# Sequence changes in a minibinder against a putative pre-16S rRNA nuclease

The target was a bacterial putative pre-16S rRNA nuclease.

Target sequence: MPQAQPPPPPPGHRLLALDPGERRTGVAVSDELGMFAHPRPAITASNREALARAVARLVAEEGLNEVIVGLPLSLAGEDSAQTARVRDLIALLRARLSVPVTAWDERLSTVQAGRIAGGAARRRSGDVDSAAAALILQAVLDSRAGASR

Starting binder sequence: MKRRLIRLIRRVYDRKLRRLERLAYEQYRSGELSPSEYREAQEYLDKAREAKRILIELVREAR

Folding the sequences together gives this model.
């Protein structure tokens, strides 16, 4: 049962959010208080293994405690080839990292609603991926801070 | 499309920023925060405002 009052954010538990694309992966990190998402430069990697190594380096360098990976599902919940590639990435990250890797279901979320509204423009963008990663991360932070907001 | 996403970013960030700004000010007035702690809270909030600004610019620069 959730608390009657929202708890303060846990100090020092910093999250990394990834919004994987084909060549570029959007990146955002939470601040020390766990209140706001901050976009970071997207990671460009030629393959899944190179991406995993870049993520591991970032986790170590910034002292991150958990990795959130956006899982792209349709509103009907159907998997796609993109969904399968993201599940493979999650499995690889779980095998490589010593911190938890959590899939974030984007269905019916504010982030998914925003993507639906802006979908065509996002596909033409070179760098919207880190904006999406930050919105994913902000949704996770707000969800964990409490249901009464 | 871009306008709707920018409005979403503003809604998500501004509501929490305003709440935390009010809370920090109330704690400062009550003596729960020292002047130096209040300055630190303002610096933290400034970084969060910068994150919002960067997000909006990323969306605006998308083609």
């Amino acid at each position: 049962m959730p608390q009657a009052q929202p708890p303060p954010p846990p100090p020092g538990h910093r999250l990394l959010a990834l919004d994987p694309g084909e060549r570029r992966t959007g990146v955002a990190v939470s601040d020390e208080l766990g209140m706001f998402a901050h976009p970071r430069p997207a990671i460009t990697a030629s393959n899944r293994e190179a991406l995993a190594r870049a993520v591991a380096r970032l986790v170590a360098e910034e002292g991150l405690n958990e990795v959130i990976v956006g899982l792209p599902l349709s509103l009907a919940g159907e998997d796609s080839a993109q969904t399968a590639r993201v599940r493979d990435l999650i499995a690889l990250l779980r095998a490589r990292l010593s911190v938890p890797v959590t899939a974030w279901d984007e269905r019916l979320s504010t982030v998914q609603a925003g993507r639906i509204a802006g979908g065509a423009a996002r596909r033409r963008s070179g760098d919207v991926d880190s904006a999406a990663a930050a919105l994913i991360l902000q949704a996770v932070l707000d969800s964990r801070a409490g249901a009464s907001r | 499309m871009k306008r709707r996403l920018i409005r979403l970013i503003r809604r998500v960030y501004d509501r929490k920023l305003r709440r935390l700004e009010r809370l920090a000010y109330e704690q400062y007035r009550s003596g729960e925060l020292s002047p130096s702690e209040y300055r630190e809270a303002q610096e933290y909030l400034d970084k969060a405002r910068e994150a919002k600004r960067i997000l909006i610019e990323l969306v605006r620069e998308a083609r």

All structures and outcomes described here were predicted rather than measured, and real binding may differ.

## Round 1: L20Y and A51Q

When L20Y and A51Q were made in the starting binder, which served as the parent, predicted binding fell sharply. In the parent, L20 on helix 1 lay against target M35 and F36, and A51 on helix 2 against target H38. The variant could not be placed reliably on the target and was dropped. Both replacements were larger and more polar, so either may have fitted poorly.

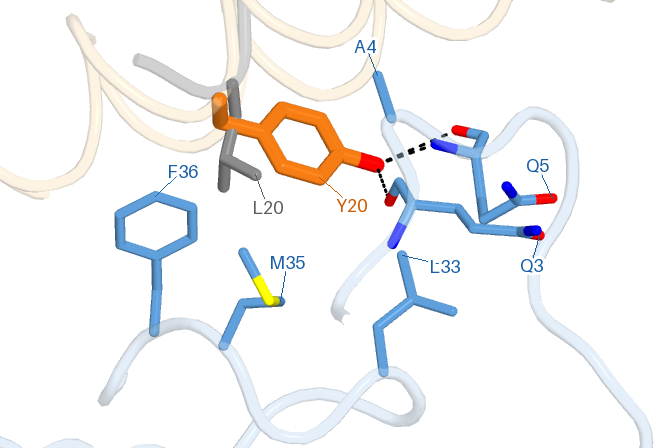
Binder change L20Y, with the old side chain in gray, the new one in orange and target residues, including L33, M35 and F36, in blue. Throughout, dashed lines are the polar contacts of just the one model drawn; the text follows the consensus of the predictions, so the two can differ.

## Round 2: I9V and L55W

The predicted outcome for I9V with L55W, relative to the parent, was a large loss. Binder I9 on helix 1 had contacted target L135, while binder L55 on helix 2 covered A131 and A134 of the same target helix. No dependable binding mode emerged. Tryptophan may have been too bulky to lie against these alanines, although shortening I9 could also have contributed. Neither change was kept.

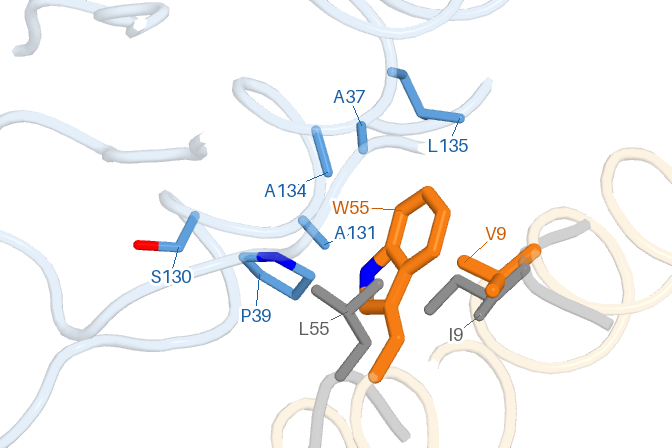
Binder changes L55W and I9V near target A131, A134 and L135.

## Round 3: K2N and R4N

Against the parent, K2N with R4N was predicted to leave binding about the same. Neither helix 1 position held a consistent target contact before or after, suggesting that these two positive charges were dispensable. The binder shifted, and its L5 lost contact with target G114 without evident cost. The parent was retained.

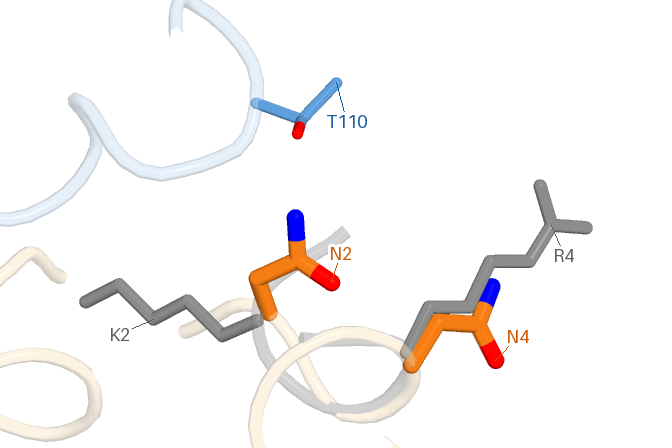
Binder changes K2N and R4N with target T110, the parent superimposed on the variant's pose.

## Round 4: L5Q and Y44K

Placed in the parent, L5Q and Y44K shifted predicted binding very unfavorably. Binder Y44 on helix 2 had hydrogen-bonded to target D31 and rested against D31, L33 and F36, while binder L5 on helix 1 met target G114. The variant had no well-defined placement and was discarded. Lysine could in principle pair with D31, but probably replaced the ring's nonpolar surface poorly. Its effect could not be separated from that of L5Q.

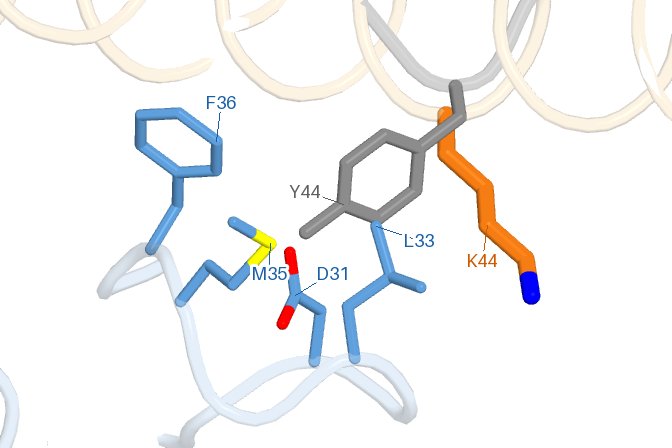
Binder change Y44K beside target D31, L33, M35 and F36.

## Round 5: R19H and V59F

With R19H and V59F in the binder, predicted binding went down. On helix 1, histidine removed the close approach of like charges between binder R19 and target R149. On helix 2, F59 reached target G114 and L135, where valine had made no regular contact. Both looked helpful, but binder I9 lost its contact with L135, so the new ring may have displaced more useful packing. The pair was not adopted.

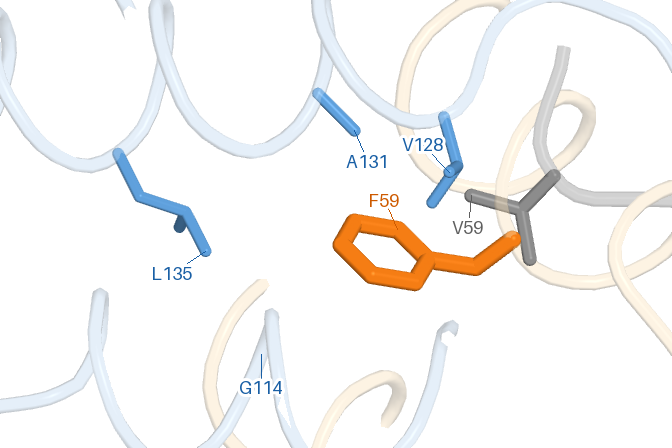
Binder change V59F among target G114, V128, A131 and L135.

## Round 6: M1S and R53D

Compared with the parent, the computed outcome for M1S with R53D was essentially neutral. The binder's N-terminal M1 had only grazed target A117, whereas S1 formed a backbone-to-backbone hydrogen bond with it. The binder also moved, and its L8 left target T110, perhaps offsetting that bond. Position 53 on helix 2 stayed out of the interface with either charge. The parent remained in place.

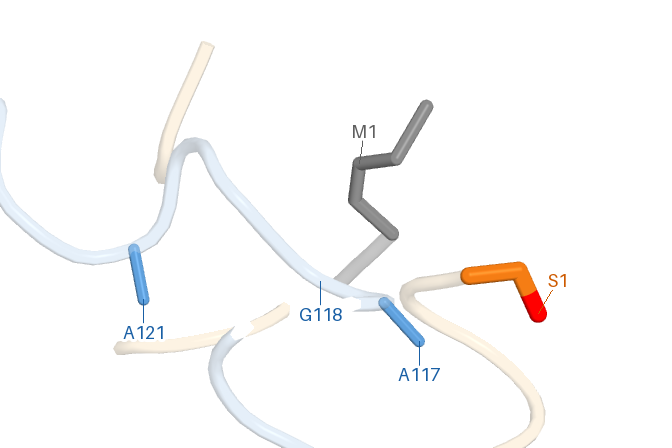
Binder change M1S near target A117, G118 and A121.

## Round 7: L20A and L58H

L20A with L58H was predicted to give a poorer binder than the parent. On helix 1, A20 scarcely reached target M35 and no longer met F36. On helix 2, H58 kept the leucine's contact with target D127 but lost A131, and binder L5 separated from target G114. Reduced nonpolar coverage at either changed site could have explained the decline, and both leucines were kept.

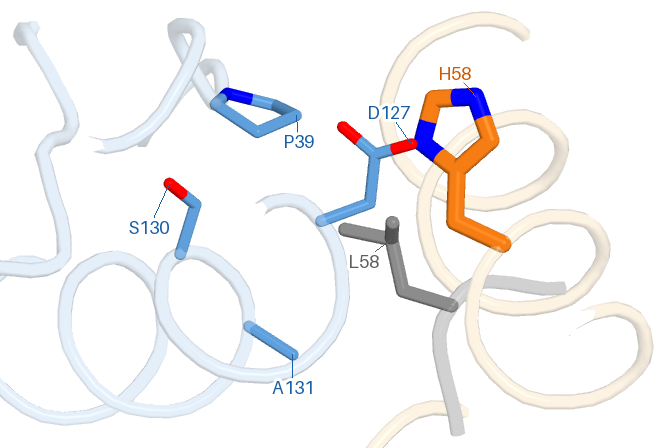
Binder change L58H beside target P39, D127, S130 and A131.

## Round 8: L17I and R63N

Introducing L17I and R63N into the parent left modelled binding roughly where it was. Isoleucine on helix 1 contacted target F36 as leucine had, consistent with their similar size and hydrophobicity. The binder's C-terminal residue merely exchanged a glancing contact with target R124 for one with R123. Neither change was carried forward.

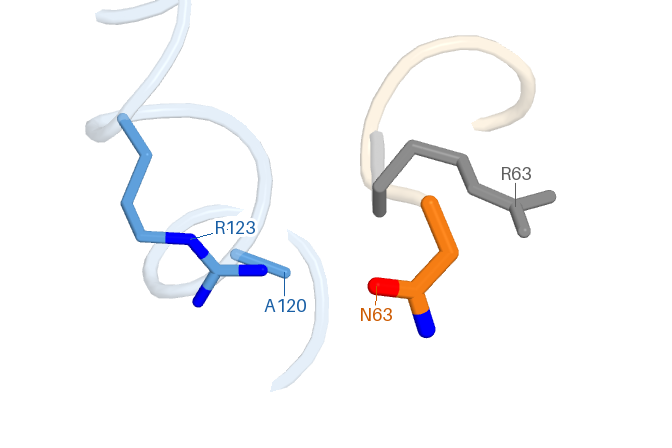
Binder change R63N near target A120 and R123, with the parent overlaid on the variant's pose.

## Round 9: A48W and R63D

When A48W and R63D were made, predicted binding dropped steeply. Binder A48 on helix 2 had sat directly against target F36, whereas the terminal R63 only brushed target R124. The variant's position was uncertain, and it was rejected. Since binder Y13, K16, L17, L20 and Y44 also surrounded F36, there was plausibly no room for tryptophan, though the charge reversal at position 63 may also have mattered.

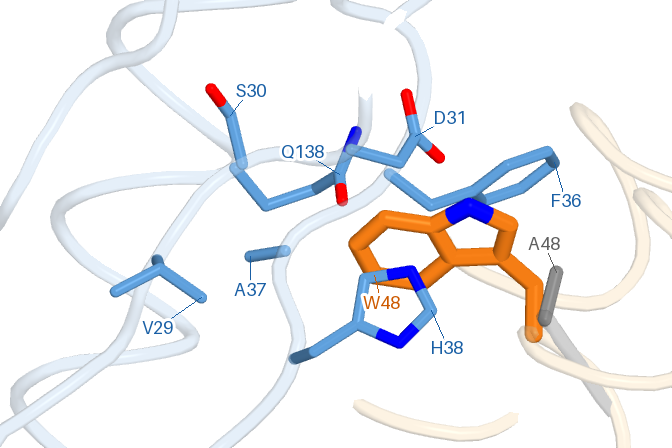
Binder change A48W near target D31, F36, A37 and H38, with the variant overlaid on the parent's pose.

## Round 10: M1S and R4A

The predicted outcome for M1S with R4A, relative to the parent, was a gain. The binder's N-terminus gave up its faint contact with target A117, position 4 on helix 1 remained unengaged, and binder L5 lost target G114. These contacts did not explain the improvement. M1S, and removal of the R4 charge, had each appeared in neutral pairs, so neither could be credited alone. This variant became the parent.

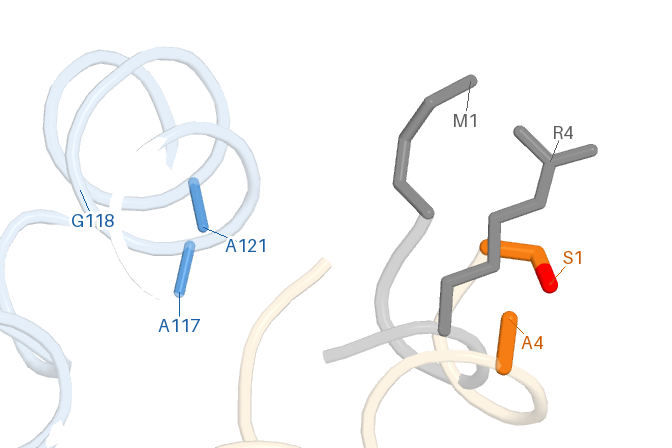
Binder changes M1S and R4A with target A117, G118 and A121.

## Round 11: V12L and Y13L

Against the new parent, V12L with Y13L was predicted to give a much poorer binder. On helix 1, V12 had contacted target Q138, while Y13 lay against target F36 and Q138 and hydrogen-bonded to both Q138 and the A37 backbone. No reliable complex was obtained, and the parent stood. Leucine could not supply the tyrosine's side-chain hydrogen bonds, a likely cost, although extra bulk at position 12 was not ruled out.

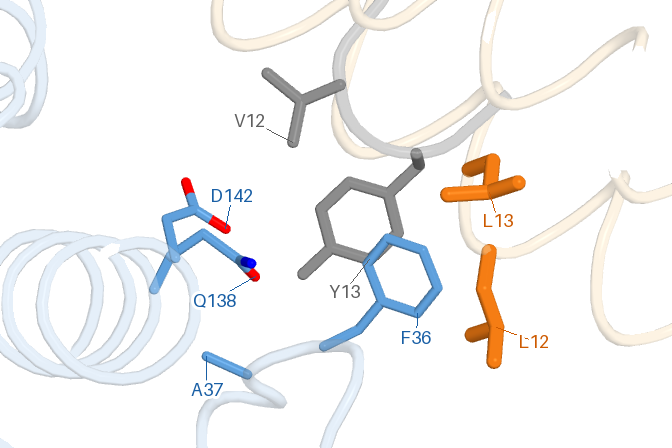
Binder changes Y13L and V12L beside target F36, A37, Q138 and D142.

## Round 12: K16Y and R63Q

K16Y and R63Q, placed in the parent, moved predicted binding strongly downward. Binder K16 on helix 1 had formed a salt bridge with target D142, hydrogen-bonded to the M35 backbone and lain along M35 and F36. Binder R63 had only skimmed target S125. The variant lacked a clear binding mode and was set aside. Loss of the flexible, charged lysine seemed the likelier cause, but was not isolated.

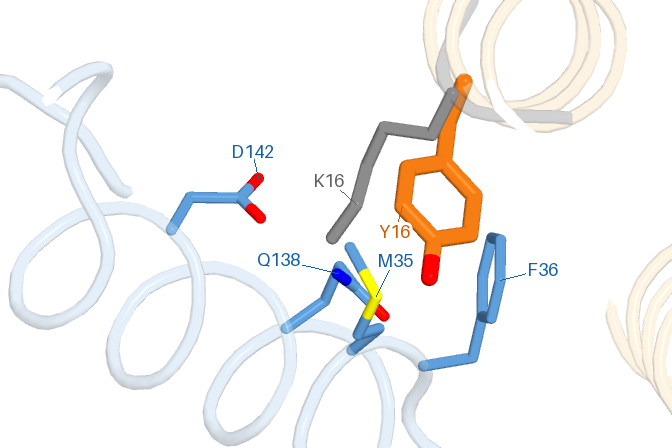
Binder change K16Y near target M35, F36, Q138 and D142, with the variant superimposed on the parent's pose.

## Round 13: K16R and A48M

With K16R and A48M in the binder, expected binding fell markedly. Both original residues had contacted target F36, and the variant could not be positioned with confidence. Arginine preserved the charge, but its broad tip may not have bridged target M35 and D142 as lysine did. Alternatively, methionine may have crowded F36, as proposed for tryptophan at position 48. The parent was unchanged.

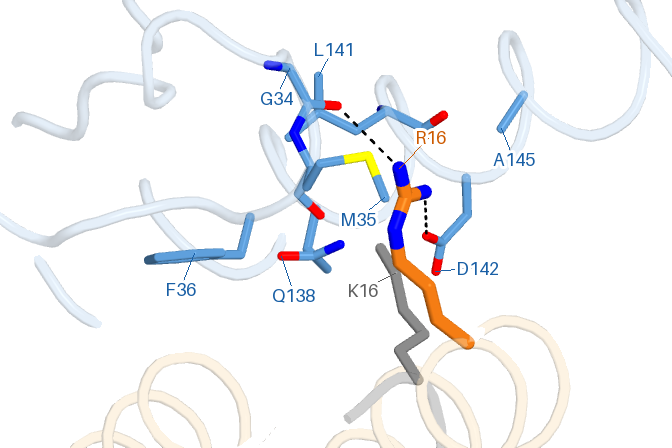
Binder change K16R among target residues including M35, F36 and D142.

## Round 14: L5M and L55A

Relative to the parent, the computed outcome for L5M with L55A was a large gain. On helix 1, L5 had made only marginal contact with target L135, whereas M5 settled against target V128, A131 and A132. On helix 2, L55 had covered target P39, A131 and A134, whereas A55 just brushed the first two. Binder L8 and V12 both gained contacts with target L135.

Flexible methionine and a smaller residue at position 55 may together have let helix 1 seat better on the target helix. This agreed with the loss seen in the pair containing L55W, although neither change was tested alone. Both were carried into the new parent.

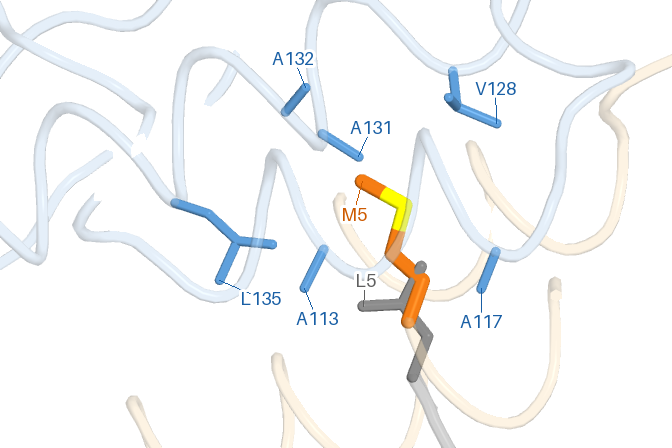
Binder change L5M near target residues including V128, A131, A132 and L135.

## Round 15: L17I and Y44F

L17I with Y44F was predicted to bind about as well as the parent. Binder I17 maintained the contact with target F36. Binder F44 lost the hydrogen bond to target D31 but still lay against D31, L33, M35 and F36. The ring therefore appeared more important than its hydroxyl, in keeping with the earlier loss involving Y44K. The parent was kept.

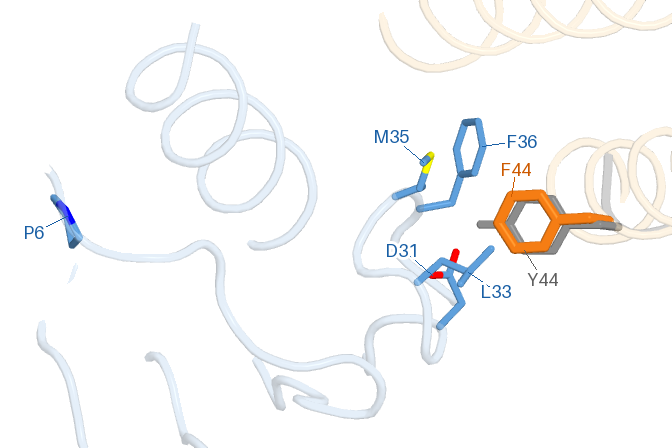
Binder change Y44F beside target D31, L33, M35 and F36.

## Round 16: L17I and L23Q

Added to the parent, L17I and L23Q left predicted binding essentially unmoved. On helix 1, I17 again met target F36, and position 23 had no persistent contact as either leucine or glutamine. Contacts from binder L8 to target T110 and from binder V12 to target L135 disappeared without an apparent penalty. The changes were not taken up.

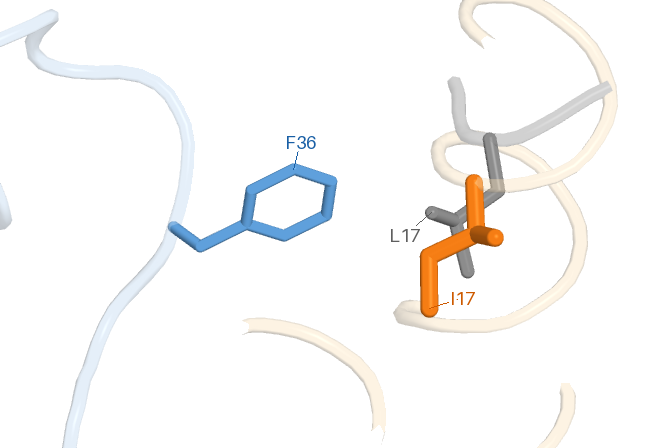
Binder change L17I next to target F36.

## Round 17: R49K and I56V

When R49K and I56V were made, predicted binding stayed about level. Neither helix 2 position engaged the target consistently before or after. Both changes were conservative, one keeping a positive charge and the other a branched nonpolar side chain, which probably explained the tolerance. The parent was retained.

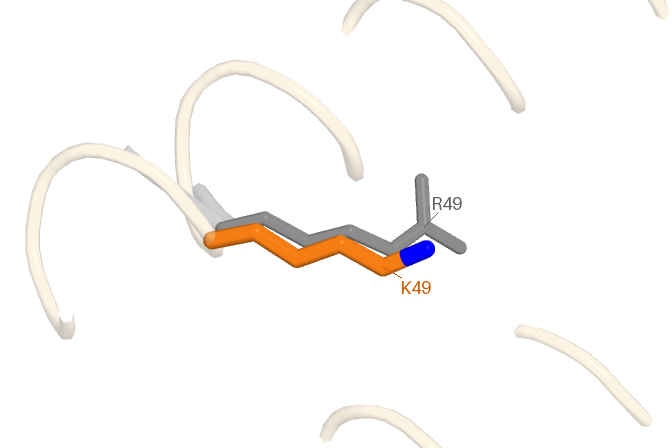
Binder change R49K, with no target residue near enough to be shown.

## The resulting design and what the target favored

The best design was that of round 14, which carried M1S, R4A, L5M and L55A. It was predicted to bind far better than the starting binder, with a confidently modelled interface.

Final binder sequence: SKRAMIRLIRRVYDRKLRRLERLAYEQYRSGELSPSEYREAQEYLDKAREAKRIAIELVREAR

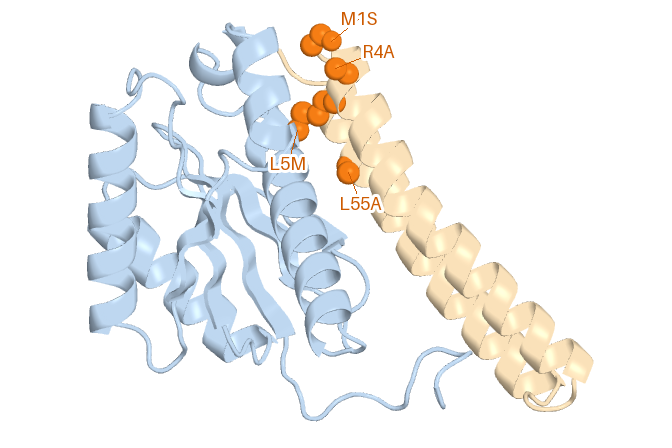
The final complex, with the target in pale blue, the binder in pale orange and side chains differing from the start as orange spheres.

The predictions favored a binder that enclosed target F36 using Y13, K16, L17, L20, Y44 and A48. Tyrosine at 13 and lysine at 16 added hydrogen bonds to the target backbone, and the lysine also paired with target D142. Position 44 accepted tyrosine or phenylalanine, and position 17 leucine or isoleucine. Designs fared best with leucine at 20 and alanine at both 48 and 51.

Along the target helix from V128 to Q138, the predictions favored nonpolar coverage by binder M5, L8, I9, V12 and L58, with methionine at 5 accompanied by a small residue at 55. Because changes came in pairs, these preferences remained inferences. The changes to avoid appeared to be added bulk at binder positions 48, 51, 55 and 59, polar residues at 5 and 58, loss of the ring at 44, and replacement of Y13, K16 or L20.